# A Nanobody on the Phe112 Face of a Peroxiredoxin

The target was a thioredoxin-dependent peroxiredoxin, an enzyme that reduces peroxides, and the binder was a nanobody.

Target sequence: MKMIEQGEKAPDFSAKDQHGNTVSLSDFKGKNIVLYFYPKDNTPGCTKEACNLRDNHAELINKGFVVLGVSPDTEESHQKFAEKFSLPFSLLADPELKIIKAYGAWGEKKMFGKKYEGLLRSTFIINKEGKIEDVIKKVKTDDHANQIFKLYN

Starting binder sequence: QVQLAESGGGLVQAGGSLRLSCAASGRGEKILEQGWFRQAPGKERDFVAGITVDDLVTYYADSVKGRFTITRDNYKNTLYLQMDSLKPEDTAVYYCKGLLRDLRTGKESDVWGQGTLVTVSS

Structure prediction before any mutation:
């Protein structure tokens, strides 16, 4: 499965967020989107990433970005995660891996030389025209907002 | 430097259970992954189970799936292996392994514990 690249049309999505609202790519026509993919709610790395984006959320909004998270977790899990850490952005439930696979954020990983498949932590910047402006494949969980800011000095 | 110390090995009858612990101590490296390996007499050291520290993703050798459970207490910096439904073929020295990243240089390296003997009698 190949990850979507810079310049491609952003794959469509429509999913429930932690509040039960349907969130679709078309809701954000004319806006820049930070669409980030993370493996699992309430784990150390995913919490660092979400909290880093939360702590920089006001600046991201001021620069014209909407932040959306995607993981295989359920709506209920996302609700608890977002409430626990006061996350101010939508977390899209993708338990069937539809969005994750459409973006190619699912693939081979290794642990002590053993191969397994899992979510590939990544971030896609979707521009106002619905095209992939940038892809961040090596996410720094404790500094992720700065990775985004540096792309758009 | 990070050091690993196993405990919890011993003699148990087939069908029994044991829980192994691996305490991590020391400074200067971040633990990225931890795992359990085992070495039976006259055999090479084989992978048993592994876990990622940041995302708590687990992976098990086929021979232990459904019987063994790997967990990690990030607060105590301790790795566990709960071994249930033990069989004589599980007899081995069990080793804890860590994949480390040096906090100053970013260089990755491995570290092993000393091993703990598990004997499963029939």
């Amino acid at each position: 499965m190949k990850m979507i690249e810079q310049g491609e049309k952003a794959p469509d999505f429509s999913a429930k967020d932690q509040h039960g609202n349907t969130v679709s790519l078309s809701d954000f026509k004319g806006k820049n989107i930070v669409l980030y993919f993370y493996p699992k709610d309430n784990t150390p790395g995913c919490t660092k990433e979400a909290c880093n984006l939360r702590d920089n959320h006001a600046e991201l909004i001021n620069k014209g970005f909407v932040v959306l998270g995607v993981s295989p977790d359920t709506e209920e899990s996302h609700q608890k995660f977002a409430e626990k850490f006061s996350l101010p952005f939508s977390l899209l439930a993708d338990p069937e891996l539809k969005i994750i696979k459409a973006y190619g954020a699912w693939g081979e990983k290794k642990m002590f030389g053993k191969k397994y498949e899992g979510l590939l932590r990544s971030t896609f910047i979707i521009n106002k025209e619905g095209k992939i402006e940038d892809v961040i494949k090596k996410v720094k969980t404790d500094d992720h907002a700065n990775q985004i800011f540096k792309l758009y000095n | 430097q990070v050091q690993l110390a196993e405990s919890g090995g011993g003699l148990v009858q087939a069908g029994g259970s044991l829980r192994l612990s691996c305490a991590a101590s020391g400074r200067g490296e971040k633990i990225l992954e931890q795992g359990w390996f085992r070495q039976a007499p006259g055999k090479e050291r084989d992978f048993v189970a592994g876990i990622t520290v940041d995302d708590l993703v687990t992976y098990y050798a086929d021979s232990v799936k459904g019987r063994f459970t790997i967990t990690r207490d990030n607060y105590k910096n301790t790795l566990y292996l709960q071994m249930d439904s033990l069989k004589p073929e599980d007899t081995a020295v069990y080793y804890c392994k860590g994949l480390l990243r040096d906090l100053r240089t970013g260089k990755e390296s491995d570290v092993w514990g000393q091993g703990t003997l598990v004997t499963v009698s029939s």

Every structure and outcome described here was computed; none was measured in an experiment. Residues are numbered sequentially along each chain.

## The site

The target's site joined three parts: a strand with Lys109, Lys110, Met111, Lys114 and Tyr116; loops with Pro39, Thr43, Phe112 and Arg121; and a helix start at Pro44, Gly45 and Cys46. It was greasy at Met111 and Phe112 and positively charged around them. In the starting design, the binder's Glu33, Phe37, Phe47 and Lys97 met Phe112, while its second loop, through Asp54, Asp55, Val57 and Tyr59, covered the rest.

## First and second loops, from Phe112 to Pro39

Trial 1 put tyrosine in place of Gly35 and glutamate in place of Asp55. Gly35 only grazed Phe112; Asp55 touched Pro39 and formed a salt bridge with Arg121. In this binder, the pair was predicted to reduce binding severely. The model could not place the altered complex reliably, so no new contacts can be read. Tyrosine's bulk where glycine had no side chain is one possible reason.

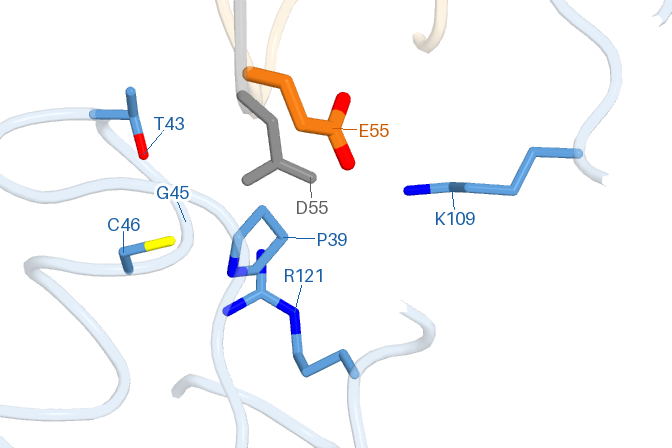
Glutamate in place of Asp55, near the target's Pro39, Arg121 and Lys109; the old side chain is gray, the new one orange and the target's residues blue. In every panel, a dashed line is a polar contact in that particular model; a bond that most other predictions lack is treated as absent in the text.

Trial 2 put leucine in place of Ile51, which skimmed Met111, and phenylalanine in place of Tyr59, which touched Met111, Lys114 and Tyr116. If tested, this version would be expected to come out behind the working design. Leu51 changed little, but Phe59 no longer reached Tyr116. The missing hydroxyl may have mattered, though the pair was not separated.

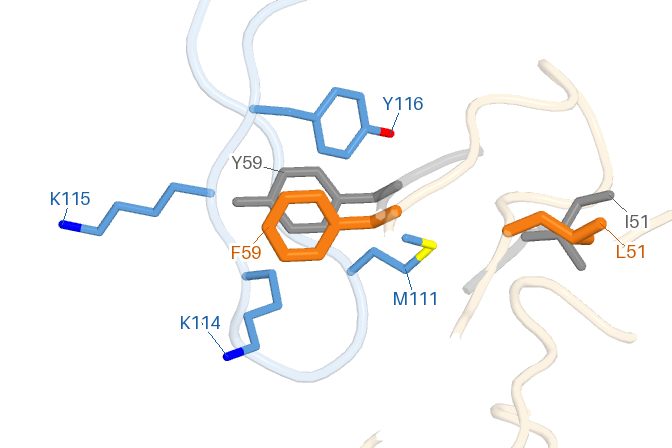
Phenylalanine in place of Tyr59 and leucine in place of Ile51, with the target's Met111, Lys114 and Tyr116.

## The third loop and its neighbors at Phe112

Trial 3 put isoleucine in place of both Lys97, which lay against Phe112, and Leu99, which hardly met it. The call was no predicted difference, and the working design stood. Both isoleucines touched Phe112, while Glu33 lost Met111. Apparently a greasy side chain could replace the lysine here.

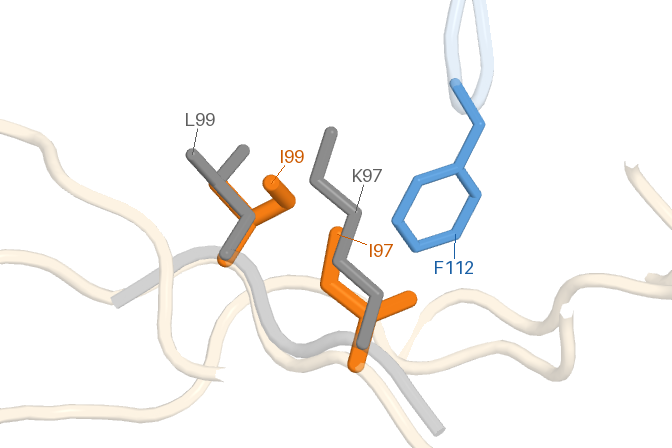
Isoleucine in place of Lys97 and of Leu99, beside the target's Phe112.

Trial 4 put glutamate in place of Asp55, again from its contact with Pro39 and salt bridge with Arg121, and methionine in place of Leu99. With both applied, predicted binding stayed flat, and neither was kept. Glu55 preserved both contacts, as its matching charge would allow, and Met99 settled against Phe112. This shifts suspicion for Trial 1 toward Tyr35, without proving it.

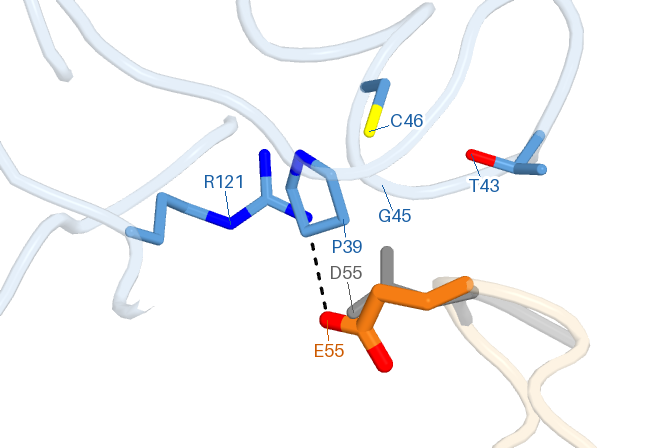
Glutamate in place of Asp55, with the target's Pro39 and Arg121.

Trial 5 put leucine in place of Glu33, which touched Met111 and Phe112, and valine in place of Leu99, still at the edge of Phe112. In this binder, the pair was not predicted to alter binding, and the working design was unchanged. Leu33 held the same two neighbors and Val99 gained Phe112. A greasy residue plausibly suited these greasy partners about as well as glutamate.

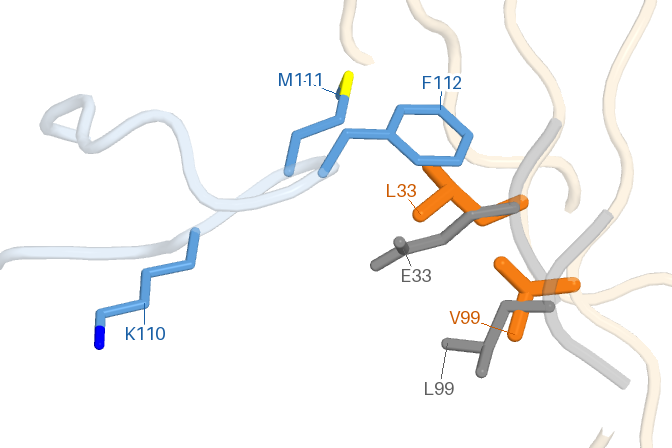
Leucine in place of Glu33 and valine in place of Leu99, near the target's Met111 and Phe112.

## The second loop at Pro44 and along the strand

Trial 6 put methionine in place of both Gln34, which brushed Phe112, and Leu56, which brushed Pro44. If tested, this version should come out ahead of the working design, by the model's prediction. Both methionines were carried forward. Met56 now rested on Thr43 and Pro44, and Glu33's side chain gained a hydrogen bond to the backbone of Phe112. Methionine's longer, flexible chain may have helped at 56, but the credit remains shared.

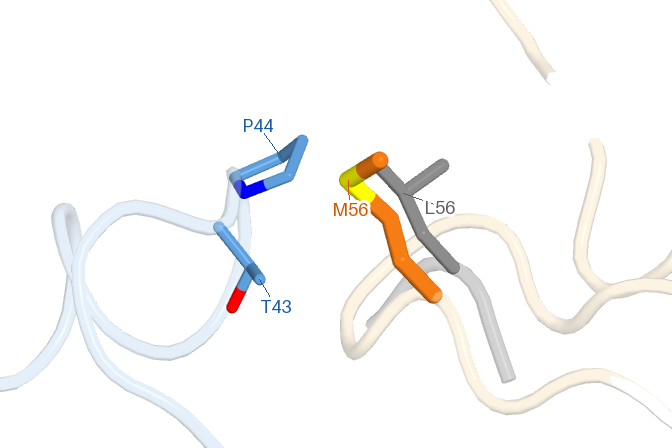
Methionine in place of Leu56, with the target's Thr43 and Pro44.

Trial 7 put histidine in place of both Glu33, which touched Met111 and Phe112 and bonded to the latter's backbone, and Val57, which lay on Tyr116. The call was better predicted binding, and both histidines joined the working design. His33 bonded instead to the backbone of Lys110, and His57 stayed on Tyr116, where its aromatic ring may be a good match. Asp54 exchanged its contacts with Gly45 for a salt bridge with Arg121. Which histidine helped was unresolved.

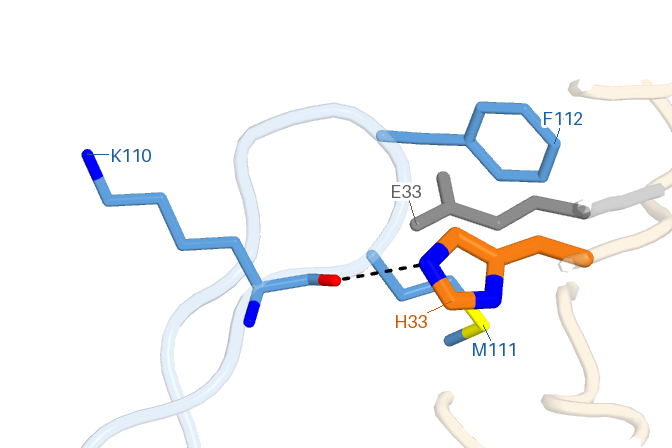
Histidine in place of Glu33, near the target's Lys110, Met111 and Phe112.

Trial 8 put tyrosine in place of Gly50, which scarcely met Met111, and arginine in place of Leu99, at the fringe of Phe112. With both applied, predicted binding went down sharply, and the working design stood. Tyr50 touched Met111, Phe112 and Lys114, and Arg99 touched Phe112, yet His33 lost its bond to Lys110. More contact did not mean a better prediction; arginine's positive charge near the lysines may have contributed.

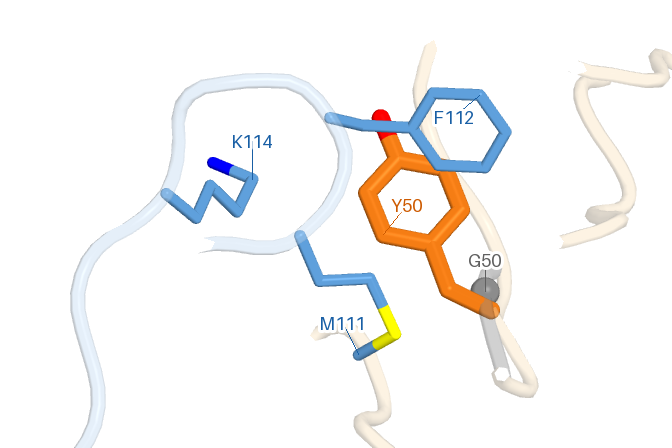
Tyrosine in place of Gly50, with the target's Met111, Phe112 and Lys114.

Trial 9 put proline in place of Gly50, again from its faint contact with Met111, and valine in place of Tyr59, which touched Met111 and Lys114. In this binder, the pair was predicted to reduce binding, and neither was kept. Pro50 gained Met111 and Phe112, but the smaller Val59 gave up Lys114, a plausible part of the cost.

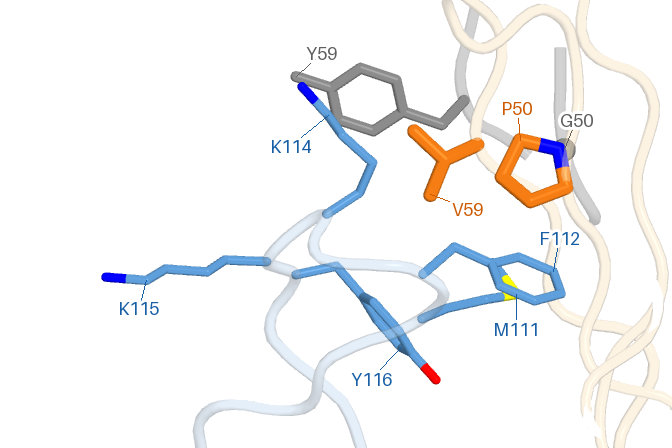
Valine in place of Tyr59 and proline in place of Gly50, with the target's Met111, Phe112 and Lys114.

Trial 10 put valine in place of Ile51, at the margin of Met111, and alanine in place of Val53, which lay on Pro44. If tested, this version would be expected to fall far behind the working design, which stayed as it was. Val51 behaved like its predecessor, and the smaller Ala53 only grazed Thr43 and Pro44. So slight a change in contacts does not explain so large a predicted drop.

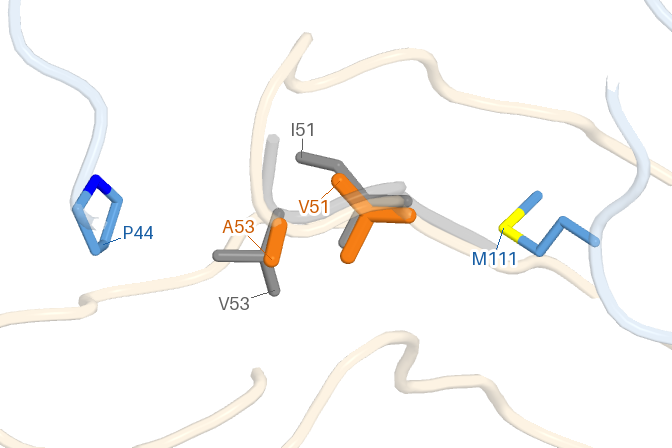
Alanine in place of Val53 and valine in place of Ile51, near the target's Pro44 and Met111.

## Residue 59 and the lysines

Trial 11 returned glutamate in place of His33, which bonded to Lys110's backbone and touched Met111 and Phe112, and put aspartate in place of Tyr59, which touched Met111 and Lys114. The call was better predicted binding, and both were carried forward. Asp59 formed a salt bridge with Lys114, a natural pairing of opposite charges. Glu33 regained its bond to Phe112's backbone, and Asp54 and Met56 regained Gly45 and Pro44. The two effects were not separated.

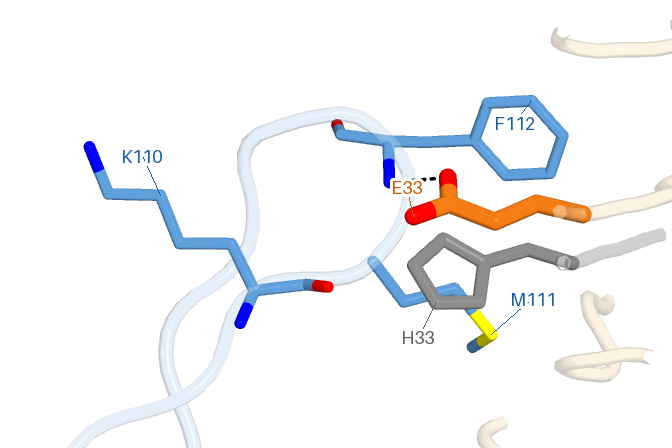
Glutamate in place of His33, near the target's Lys110, Met111 and Phe112.

Trial 12 put threonine in place of Gly50, which barely reached Met111 and Phe112, and phenylalanine in place of Leu99, close to Phe112. With both applied, predicted binding went down sharply, and neither was kept. Both newcomers touched Phe112, but Asp54 lost its backbone bond with Gly45 and Met56 lost Pro44. A side chain at 50 may have crowded the loop.

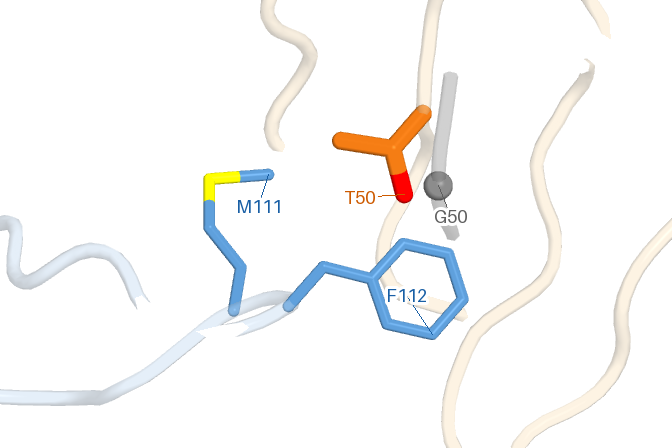
Threonine in place of Gly50, with the target's Met111 and Phe112.

Trial 13 put serine in place of Met34 and glutamate in place of Leu99, both of which had only marginal contact with Phe112. In this binder, the pair was predicted to reduce binding, and the working design stood. Glu99 touched Phe112, while Ser34 still only skimmed it. Serine, smaller and more polar than methionine, may suit that ring less well, but Glu99 could equally be at fault.

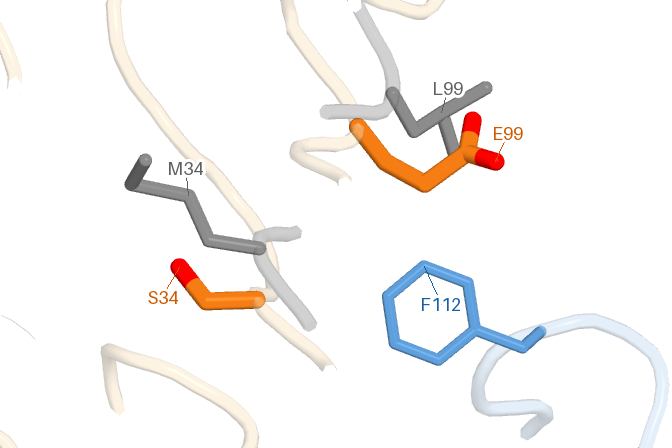
Glutamate in place of Leu99 and serine in place of Met34, beside the target's Phe112.

Trial 14 put lysine in place of His57, which touched Met111 and Tyr116, and arginine in place of Asp59, which held Lys114 in a salt bridge. If tested, this version should come out far behind the working design, by prediction; neither was kept. Lys57 kept only Tyr116, and Arg59 lay against Met111 and Lys114. Like charges probably repelled one another at Lys114.

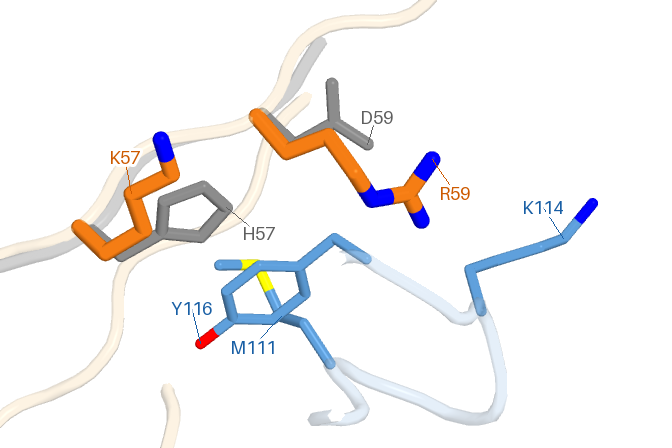
Arginine in place of Asp59 and lysine in place of His57, with the target's Met111, Lys114 and Tyr116.

## Glycines, loop backbone and charge

Trial 15 put threonine in place of Gly50, with its slight contact with Met111 and Phe112, and methionine in place of Asp55, which touched Pro39 and formed a salt bridge with Lys109. The call was much worse predicted binding, and the working design stood. The complex could not be modelled with confidence. Methionine cannot replace aspartate's charge, a likely though unisolated cost.

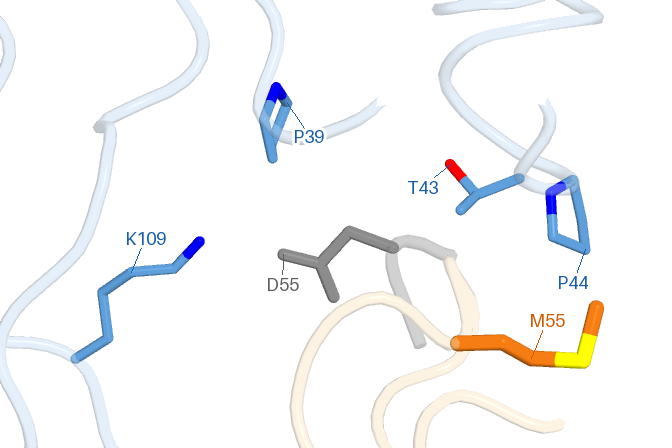
Methionine in place of Asp55, laid onto the earlier design's pose, with the target's Pro39 and Lys109.

Trial 16 put aspartate in place of Gly50, near Met111 and Phe112, and glutamine in place of Thr58, which glanced off Met111. With both applied, predicted binding went down sharply, and neither was kept. Asp50 touched Met111 and Phe112, Gln58 found no lasting partner, and Asp54 again lost its bond with Gly45. Added bulk at 50 remains a plausible cause.

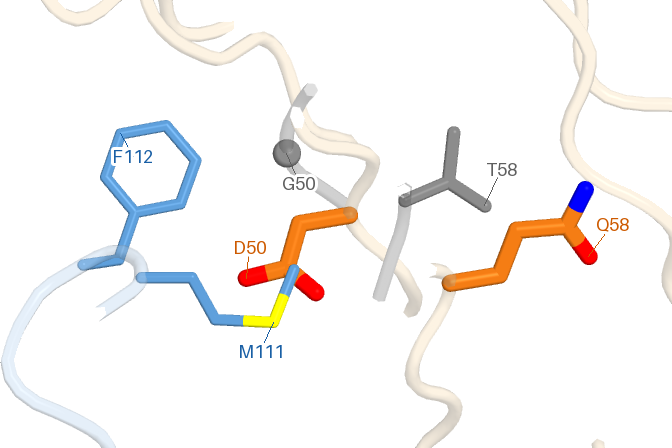
Aspartate in place of Gly50 and glutamine in place of Thr58, near the target's Met111 and Phe112.

Trial 17 put aspartate in place of Gly35, at the edge of Phe112, and proline in place of Asp54, whose backbone bonded to Thr43 and Gly45. In this binder, the pair was predicted to reduce binding severely, and the working design stood. No dependable arrangement emerged. Proline's limited capacity for backbone hydrogen bonds may be one reason.

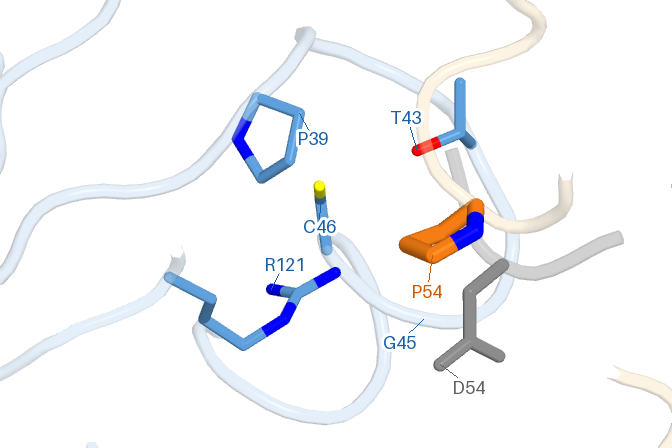
Proline in place of Asp54, with the target's Thr43 and Gly45.

Trial 18 put arginine in place of Glu33, which touched Met111 and Phe112 and bonded to Phe112's backbone, and proline in place of Gly98, which barely met Phe112. If tested, this version would be expected to come out far behind the working design, so neither was kept. Arg33 kept only Phe112, and Pro98 had no stable contact. A positive charge probably suited this lysine-rich surface poorly.

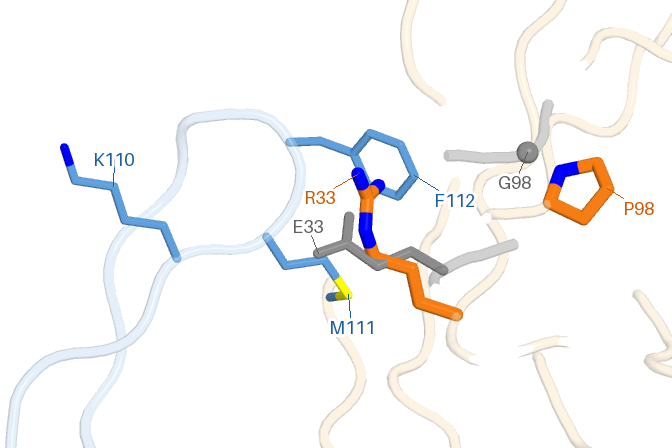
Arginine in place of Glu33 and proline in place of Gly98, near the target's Lys110, Met111 and Phe112.

The best design was therefore the one set in Trial 11, with Met34, Met56, His57 and Asp59 as its differences from the start. Its predicted binding was far better than the starting design's, and its modelled interface was confident.

Final binder sequence: QVQLAESGGGLVQAGGSLRLSCAASGRGEKILEMGWFRQAPGKERDFVAGITVDDMHTDYADSVKGRFTITRDNYKNTLYLQMDSLKPEDTAVYYCKGLLRDLRTGKESDVWGQGTLVTVSS

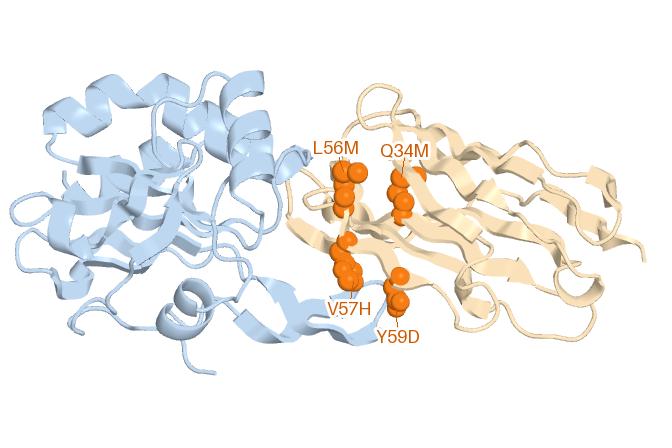
The whole final complex, with the target in pale blue, the binder in pale orange and the changed side chains as orange spheres.

## What this target wants from a binder

The predictions favor a second loop that carries most of the interface. Asp54 should keep its backbone bonds to the target's Thr43 and Gly45. Position 55 favors an acid facing Lys109 or Arg121; glutamate was tolerated once. Methionine at 56 suits Thr43 and Pro44, histidine at 57 suits Met111 and Tyr116, and aspartate at 59 suits Lys114, though each arrived with a partner.

Around Phe112, Glu33 adds a hydrogen bond to the contact, but leucine and histidine were also accepted in their settings; arginine was not, in its single paired test. Phe37 and Lys97 help cover that ring, and isoleucine served at 97. Position 99 accepted modest greasy residues, while phenylalanine, arginine and glutamate appeared only in weaker pairs.

The predictions advise against filling Gly50: tyrosine, proline, threonine and aspartate all came in pairs that fared worse. Gly35 deserves similar caution after two failures, as does adding positive charge near the lysines. Because every trial changed two residues, these remain leanings rather than rules, and extra contact alone was a poor guide.